Editing a helical minibinder against a Polaribacter GxxExxY protein

The site on this GxxExxY protein from Polaribacter poses a problem of mixed chemistry. A helical stretch presents amides and tyrosines, a neighbouring strand presents proline and phenylalanine, and charges of both signs lie among them. A binder has to cover the nonpolar surfaces without leaving polar groups buried and unpaired. Here the binder is a helical minibinder of 75 residues. All structures and binding effects below are inferred by computation, and none has been observed in an experiment.

Target sequence: MEKNSESNYQFGEITNKIIQAFYQVYNEIGFGFEKEVYINSLDLAFKNLNLNSEKNREIEILFNNEKVGVYNANLIVEEKILVQVFCVENFFENLEQKVYNELKLSKYNIALILNFGIKPEFKRKQI

Starting binder sequence: MSAEEQIQILEELFNRMIGAVVENNTEKARELAQKIKELLEEVEKGGDSSVAEAVAKLKRMVKFLLADAEEQAQQ

Structure prediction before any mutation:
Amino acid sequence: MEKNSESNYQFGEITNKIIQAFYQVYNEIGFGFEKEVYINSLDLAFKNLNLNSEKNREIEILFNNEKVGVYNANLIVEEKILVQVFCVENFFENLEQKVYNELKLSKYNIALILNFGIKPEFKRKQI
Amino acid sequence: MSAEEQIQILEELFNRMIGAVVENNTEKARELAQKIKELLEEVEKGGDSSVAEAVAKLKRMVKFLLADAEEQAQQ
């Protein structure tokens, strides 16, 4: 049963490529480096997969149309998918909630959380 | 079929396995993981050292992706 199949196929193809790049980078570099190493490596891997991405975009947090803070989108892929990178030993529920809140405060509907820990872990969040 | 051709088939199967995991189709992910494991054994029996690194990488990637799929199915 395929509902909204055209939209799902578009995001699914992009999501698959991001996850493919994630495993490729993890396999090559492993655990233990600074987050920036993984962000830069992912950006290069995305190019090899014909994905456009922007690194480290600052996103304003607004309250009553006034800036109250910023957060850093580690990568934005195809202007559609928010990618946040972590380097923690165990993925915690509070990190998922943090990324979900970031997603709600953005124009994006899908976020991928990529953790370069002792094992590679990913989670998808969607509004 | 050459070892290089087998590696290309394995990579295609792995991409399909990613798709199954993203769609929360755990049964399809398990099916694809089994197909990948069987073909990896055939490639190893062939003894072609030129693809040994690719085989090792694919084994690790399948193991991690399957573990992710099983963890997500329990939630």

The starting design meets the target with its first and third helices. From helix 1, I18 lies against target N16, I19 and Q20, and V22 against target R124. From helix 3, K57 and R60 engage target N27, K57 also pairs with target E28, and M61 and L65 rest on target Y23. Each step makes one edit to the current lead, the best design so far, and is judged against it.

The first step, F64→I, is predicted to impair binding. In the starting design, this helix 3 phenylalanine lies against target K119 and P120, where a loop runs into the strand. With isoleucine, the model cannot place the binder reliably, so there are no new contacts to compare. A shorter side chain that branches close to the backbone may fit this spot poorly, and it is also less at home in a helix. F64 stays.

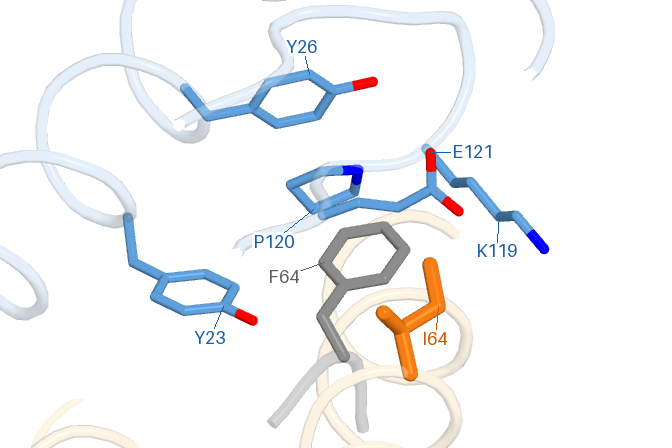
The F64→I edit near target Y23, Y26, K119, P120 and E121, with the old side chain in gray, the new one in orange and target residues in blue. Only one of the repeated predictions is pictured each time, with dashes for its possible hydrogen bonds; only those that persist from model to model count as bonds in the text.

With D68→F, one turn further along helix 3, the modelled interface improves greatly. The aspartate only grazes target F122, whereas the phenylalanine lies against both E121 and F122 of the target strand. Elsewhere, binder V21 gains contact with target F122, and binder M61 with target Q24. The likely explanation is that an aromatic ring covers nonpolar surface that a carboxylate cannot, while also removing a negative charge from the vicinity of target E121. The design with F68 becomes the current lead.

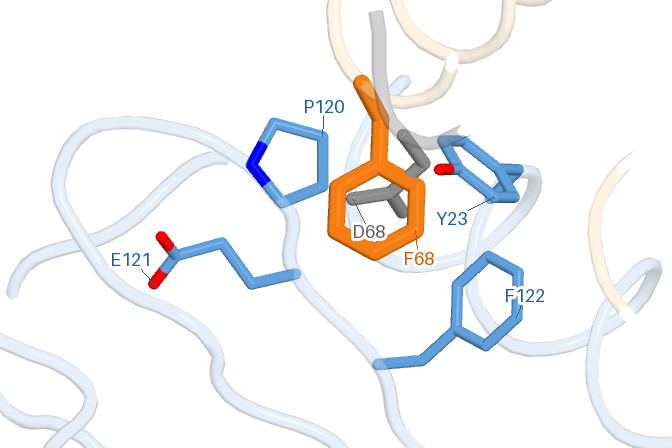
The D68→F edit beside target Y23, P120, E121 and F122.

N25→D leaves predicted binding essentially unchanged. This position sits in a binder loop, and neither the amide nor the acid makes a lasting contact with the target. The added charge apparently has nothing to act on across the interface, and the lead keeps N25.

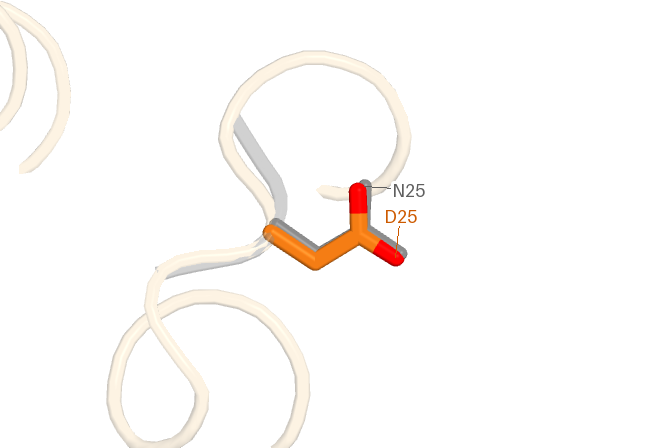
The N25→D edit, with no target residue near enough to be drawn.

V21→D, in helix 1, is expected to reduce affinity sharply. The valine rests against target F122, and the aspartate variant yields no dependable model of the complex. A carboxylate pressed against a phenyl ring would give up water without finding a partner, which is a plausible source of the penalty. The edit is dropped.

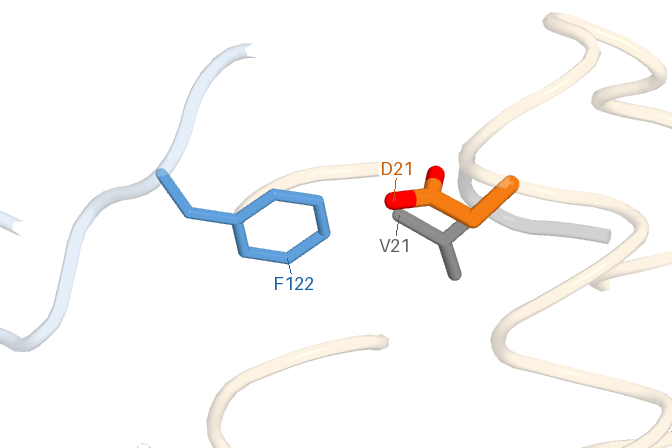
The V21→D edit next to target F122.

For N15→R, also in helix 1, the predicted effect is positive. The asparagine just brushes target N16, K17 and Q20. Arginine lies along K17 and Q20 of that helix, forms a hydrogen bond with Q20, and makes a backbone hydrogen bond with N16. Binder F14 also comes into contact with target Q20. Arginine seems to suit this amide-rich patch because it combines a long stem with a flat tip full of hydrogen bond donors. R15 joins F68 in the current lead.

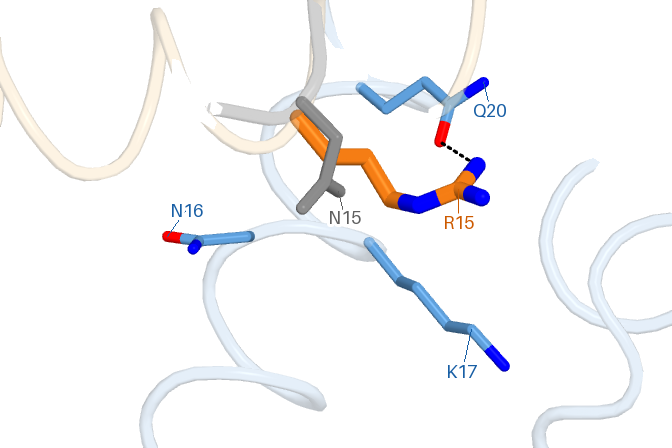
The N15→R edit beside target N16, K17 and Q20.

The next step, V21→T, scores about level with the lead. Threonine touches target F122 just as valine does, and it has nearly the same shape, with a hydroxyl in place of one methyl group. Taken with the aspartate result, this suggests that the position accepts some polarity in a compact, uncharged side chain. With nothing gained, V21 is retained.

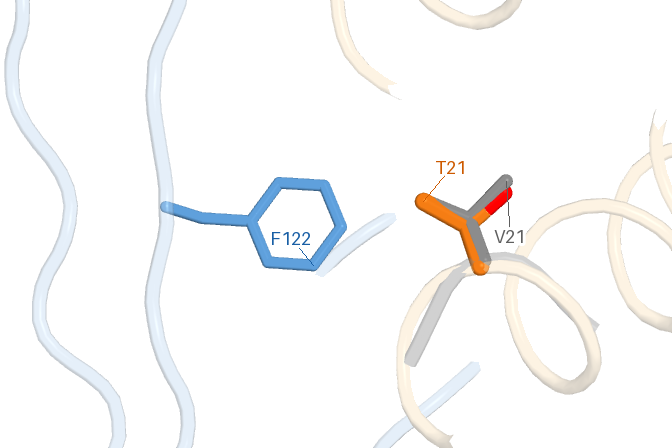
The V21→T edit next to target F122.

R15→K is far inferior by the score. Lysine keeps the positive charge, but it shifts to lie against target E13 and N16 and forms a salt bridge with E13. The arginine's hydrogen bonds to target N16 and Q20 disappear, as does its contact with K17, and binder F14 loses touch with target Q20. The value of R15 therefore appears to come from the shape and hydrogen bonding of its guanidinium group more than from charge, and the new salt bridge does not make up the loss. Arginine stays.

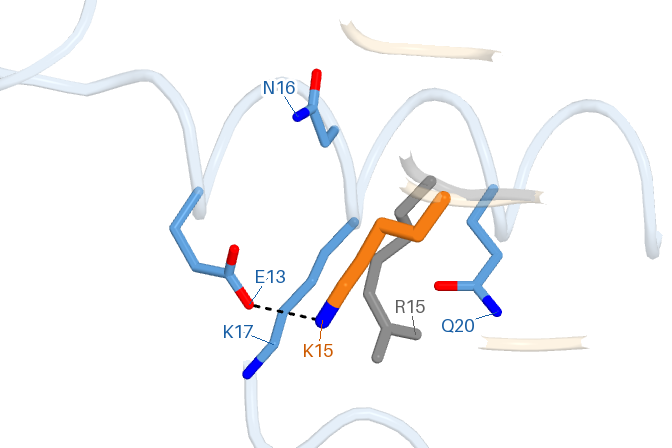
The R15→K edit among target E13, N16, K17 and Q20.

After M61→H, the modelled interface deteriorates severely. In the lead, this helix 3 methionine nestles against Y23, Q24 and N27 of the target helix. The histidine variant has no trustworthy bound arrangement, so the cause can only be inferred. A rigid, polar ring probably cannot follow the surface as a flexible, nonpolar chain does. The lead keeps M61.

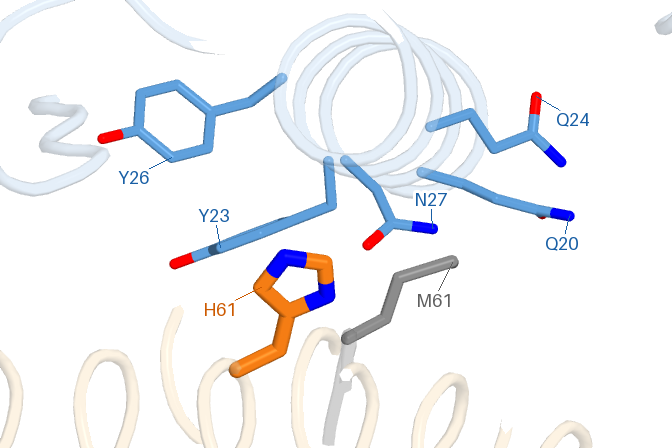
The M61→H edit facing target Q20, Y23, Q24, Y26 and N27.

Q72→W, near the end of helix 3, is predicted to impair binding. The glutamine scarcely reaches target K123, and tryptophan makes fuller contact with it. The contacts do not explain the decline, but they do show that touching more of the target is no guarantee of a better prediction. Q72 remains.

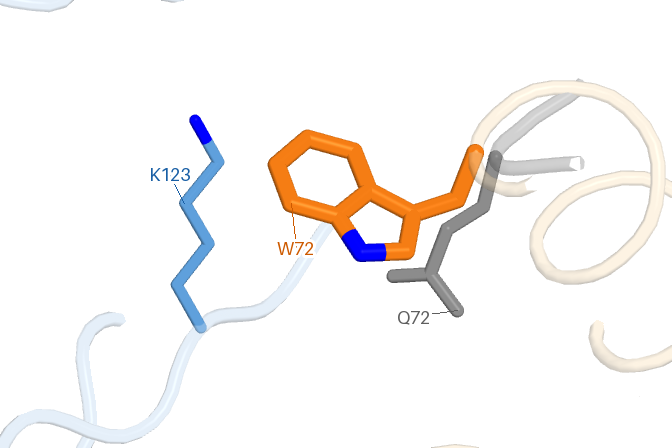
The Q72→W edit beside target K123.

F64→M is expected to enhance affinity. In the current lead, the phenylalanine lies against target Y23, Y26 and P120, and methionine keeps these contacts while adding target N27. Its unbranched, flexible chain may settle between the target's helix and strand more easily than a rigid ring. That reading also fits the earlier result with isoleucine, which is nonpolar too but shorter and branched. M64 is carried forward with R15 and F68.

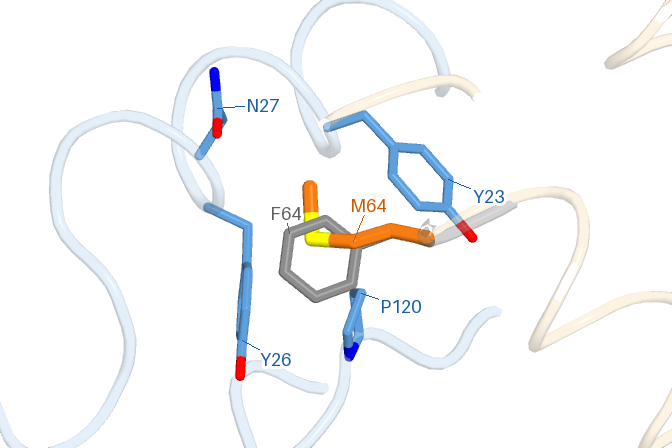
The F64→M edit among target Y23, Y26, N27 and P120.

For M64→A, the predicted effect is negative. Alanine still touches target Y23 but no longer reaches Y26, N27 or P120. Since alanine is very comfortable in a helix, the benefit of methionine is unlikely to be just helix stability or the removal of a bulky ring. The position seems to need a side chain long enough to fill the space, and M64 stays.

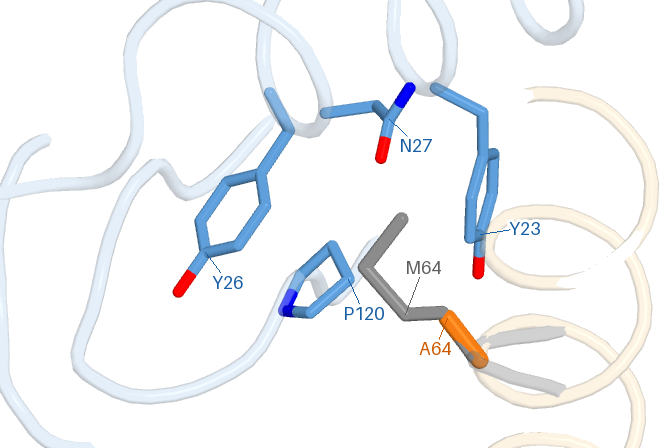
The M64→A edit among target Y23, Y26, N27 and P120.

K57→F, earlier in helix 3, is predicted to impair binding heavily. The lysine forms a salt bridge with target E28. Phenylalanine cannot pair with that acid and makes only a glancing contact with target N27. An ion pair is thus exchanged for a ring with little to lie against, which probably accounts for the drop. The edit is discarded.

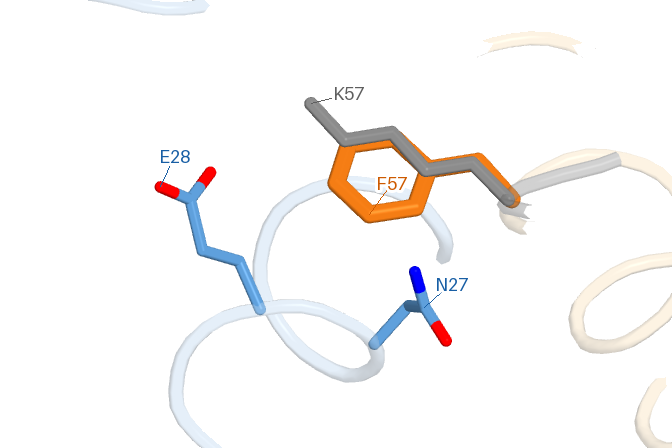
The K57→F edit near target N27 and E28.

With R60→T, the modelled interface neither improves nor deteriorates appreciably. Arginine in this helix 3 position both touches target N27 and forms a hydrogen bond with it, while threonine keeps only the contact. That hydrogen bond seems to be worth little, perhaps because water can satisfy the amide about as well. The lead continues with R60.

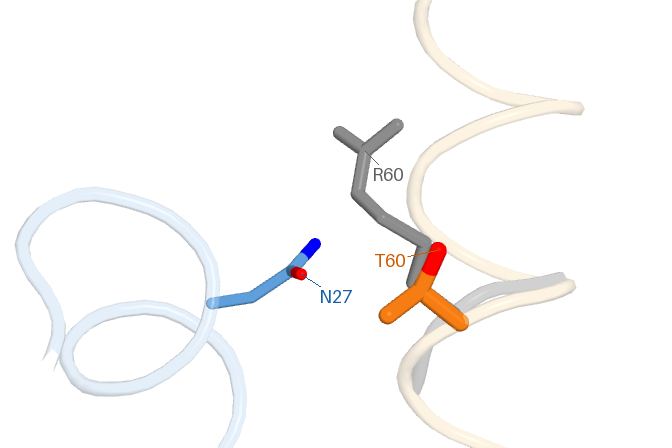
The R60→T edit beside target N27.

F68→S is inferior to the lead by the score. Serine forms a hydrogen bond with target Y23 but gives up the ring's contacts with target E121 and F122. Binder L65 also loses target F122, and the salt bridge between binder E23 and target R124 is lost. Serine is uncharged like phenylalanine, so the earlier gain at this position probably owes something to the ring itself, beyond the removal of aspartate. F68 is kept.

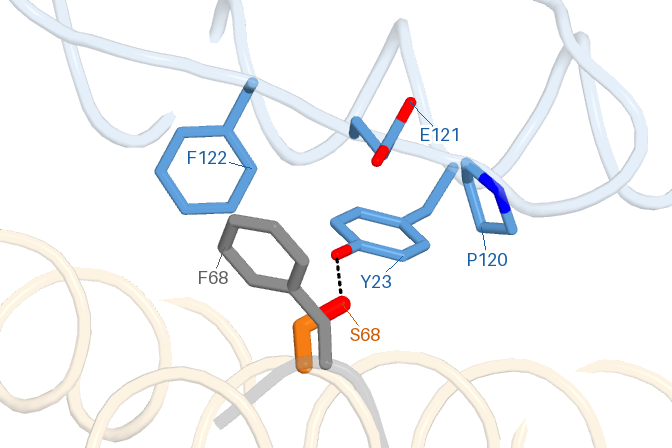
The F68→S edit beside target Y23, P120, E121 and F122.

F14→Q is expected to reduce affinity by a wide margin. The helix 1 phenylalanine lies against target Q20 and Y23, whereas glutamine holds no persistent contact with the target. Next door, binder R15 loses its hydrogen bonds to target N16 and Q20 and its contact with K17, and a new contact between binder V22 and target I19 does not compensate. F14 and R15 appear to support each other around target Q20, since replacing either disturbs the other. The lead retains F14.

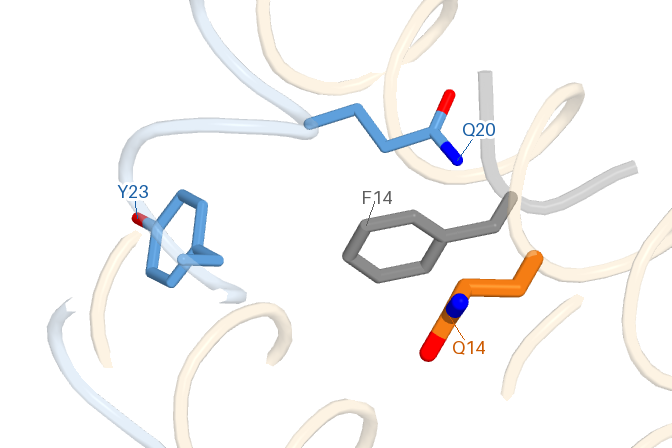
The F14→Q edit facing target Q20 and Y23.

R60→K has a roughly neutral predicted effect. Lysine still touches target N27 but lacks the arginine's hydrogen bond to it. Meanwhile, binder K57 gains a backbone hydrogen bond with target N27, and binder E71 is no longer close to the like charge of target E121. As with threonine, the position appears tolerant, in contrast to binder position 15, where the same swap is costly. R60 stays.

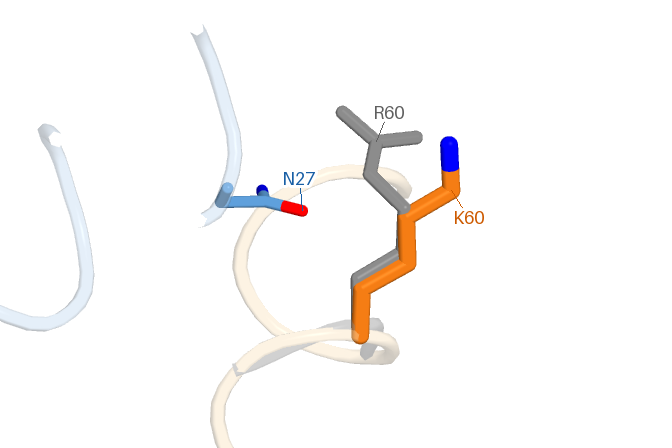
The R60→K edit beside target N27.

The best design overall carries N15→R, F64→M and D68→F. It is far superior to the starting design by the score, and its interface is modelled with confidence.

Final binder sequence: MSAEEQIQILEELFRRMIGAVVENNTEKARELAQKIKELLEEVEKGGDSSVAEAVAKLKRMVKMLLAFAEEQAQQ

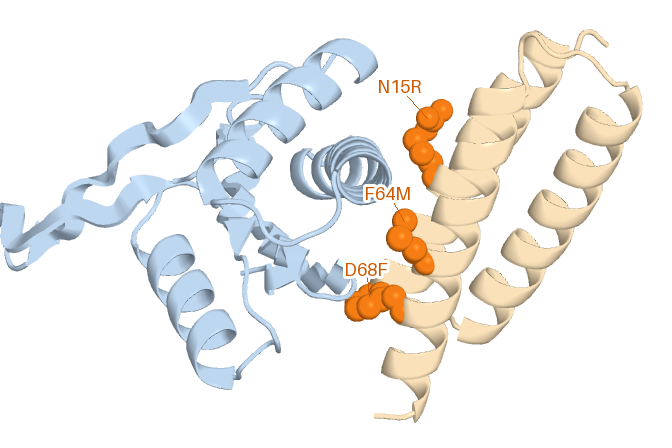
The whole final complex, with the target in pale blue, the binder in pale orange and the side chains that differ from the start as orange spheres.

For this target, the predictions favor nonpolar cover across helix and strand, bordered by specific polar contacts. On the strand side, they favor an aromatic ring at binder position 68 against target E121 and F122, and a compact, uncharged valine or threonine at position 21 against F122. Around target Y23, they favor flexible methionines at binder positions 61 and 64, the latter reaching across to target P120. At target Q20 they favor binder F14 and R15 together, and at target E28 a lysine from binder position 57. Binder I18, V22 and L65 add nonpolar contacts, and binder E23 and E71 pair with target R124 and K119 respectively, though none of these is tested by an edit. Binder positions 25 and 60 tolerate the replacements tried.

The predictions argue against an acid at binder position 21, aspartate or serine at 68, histidine at 61, glutamine at 14, and short or branched chains at 64. They also disfavor lysine as a stand-in for R15, and aromatic rings at binder positions 57 and 72, where the neighbouring target side chains are polar or charged.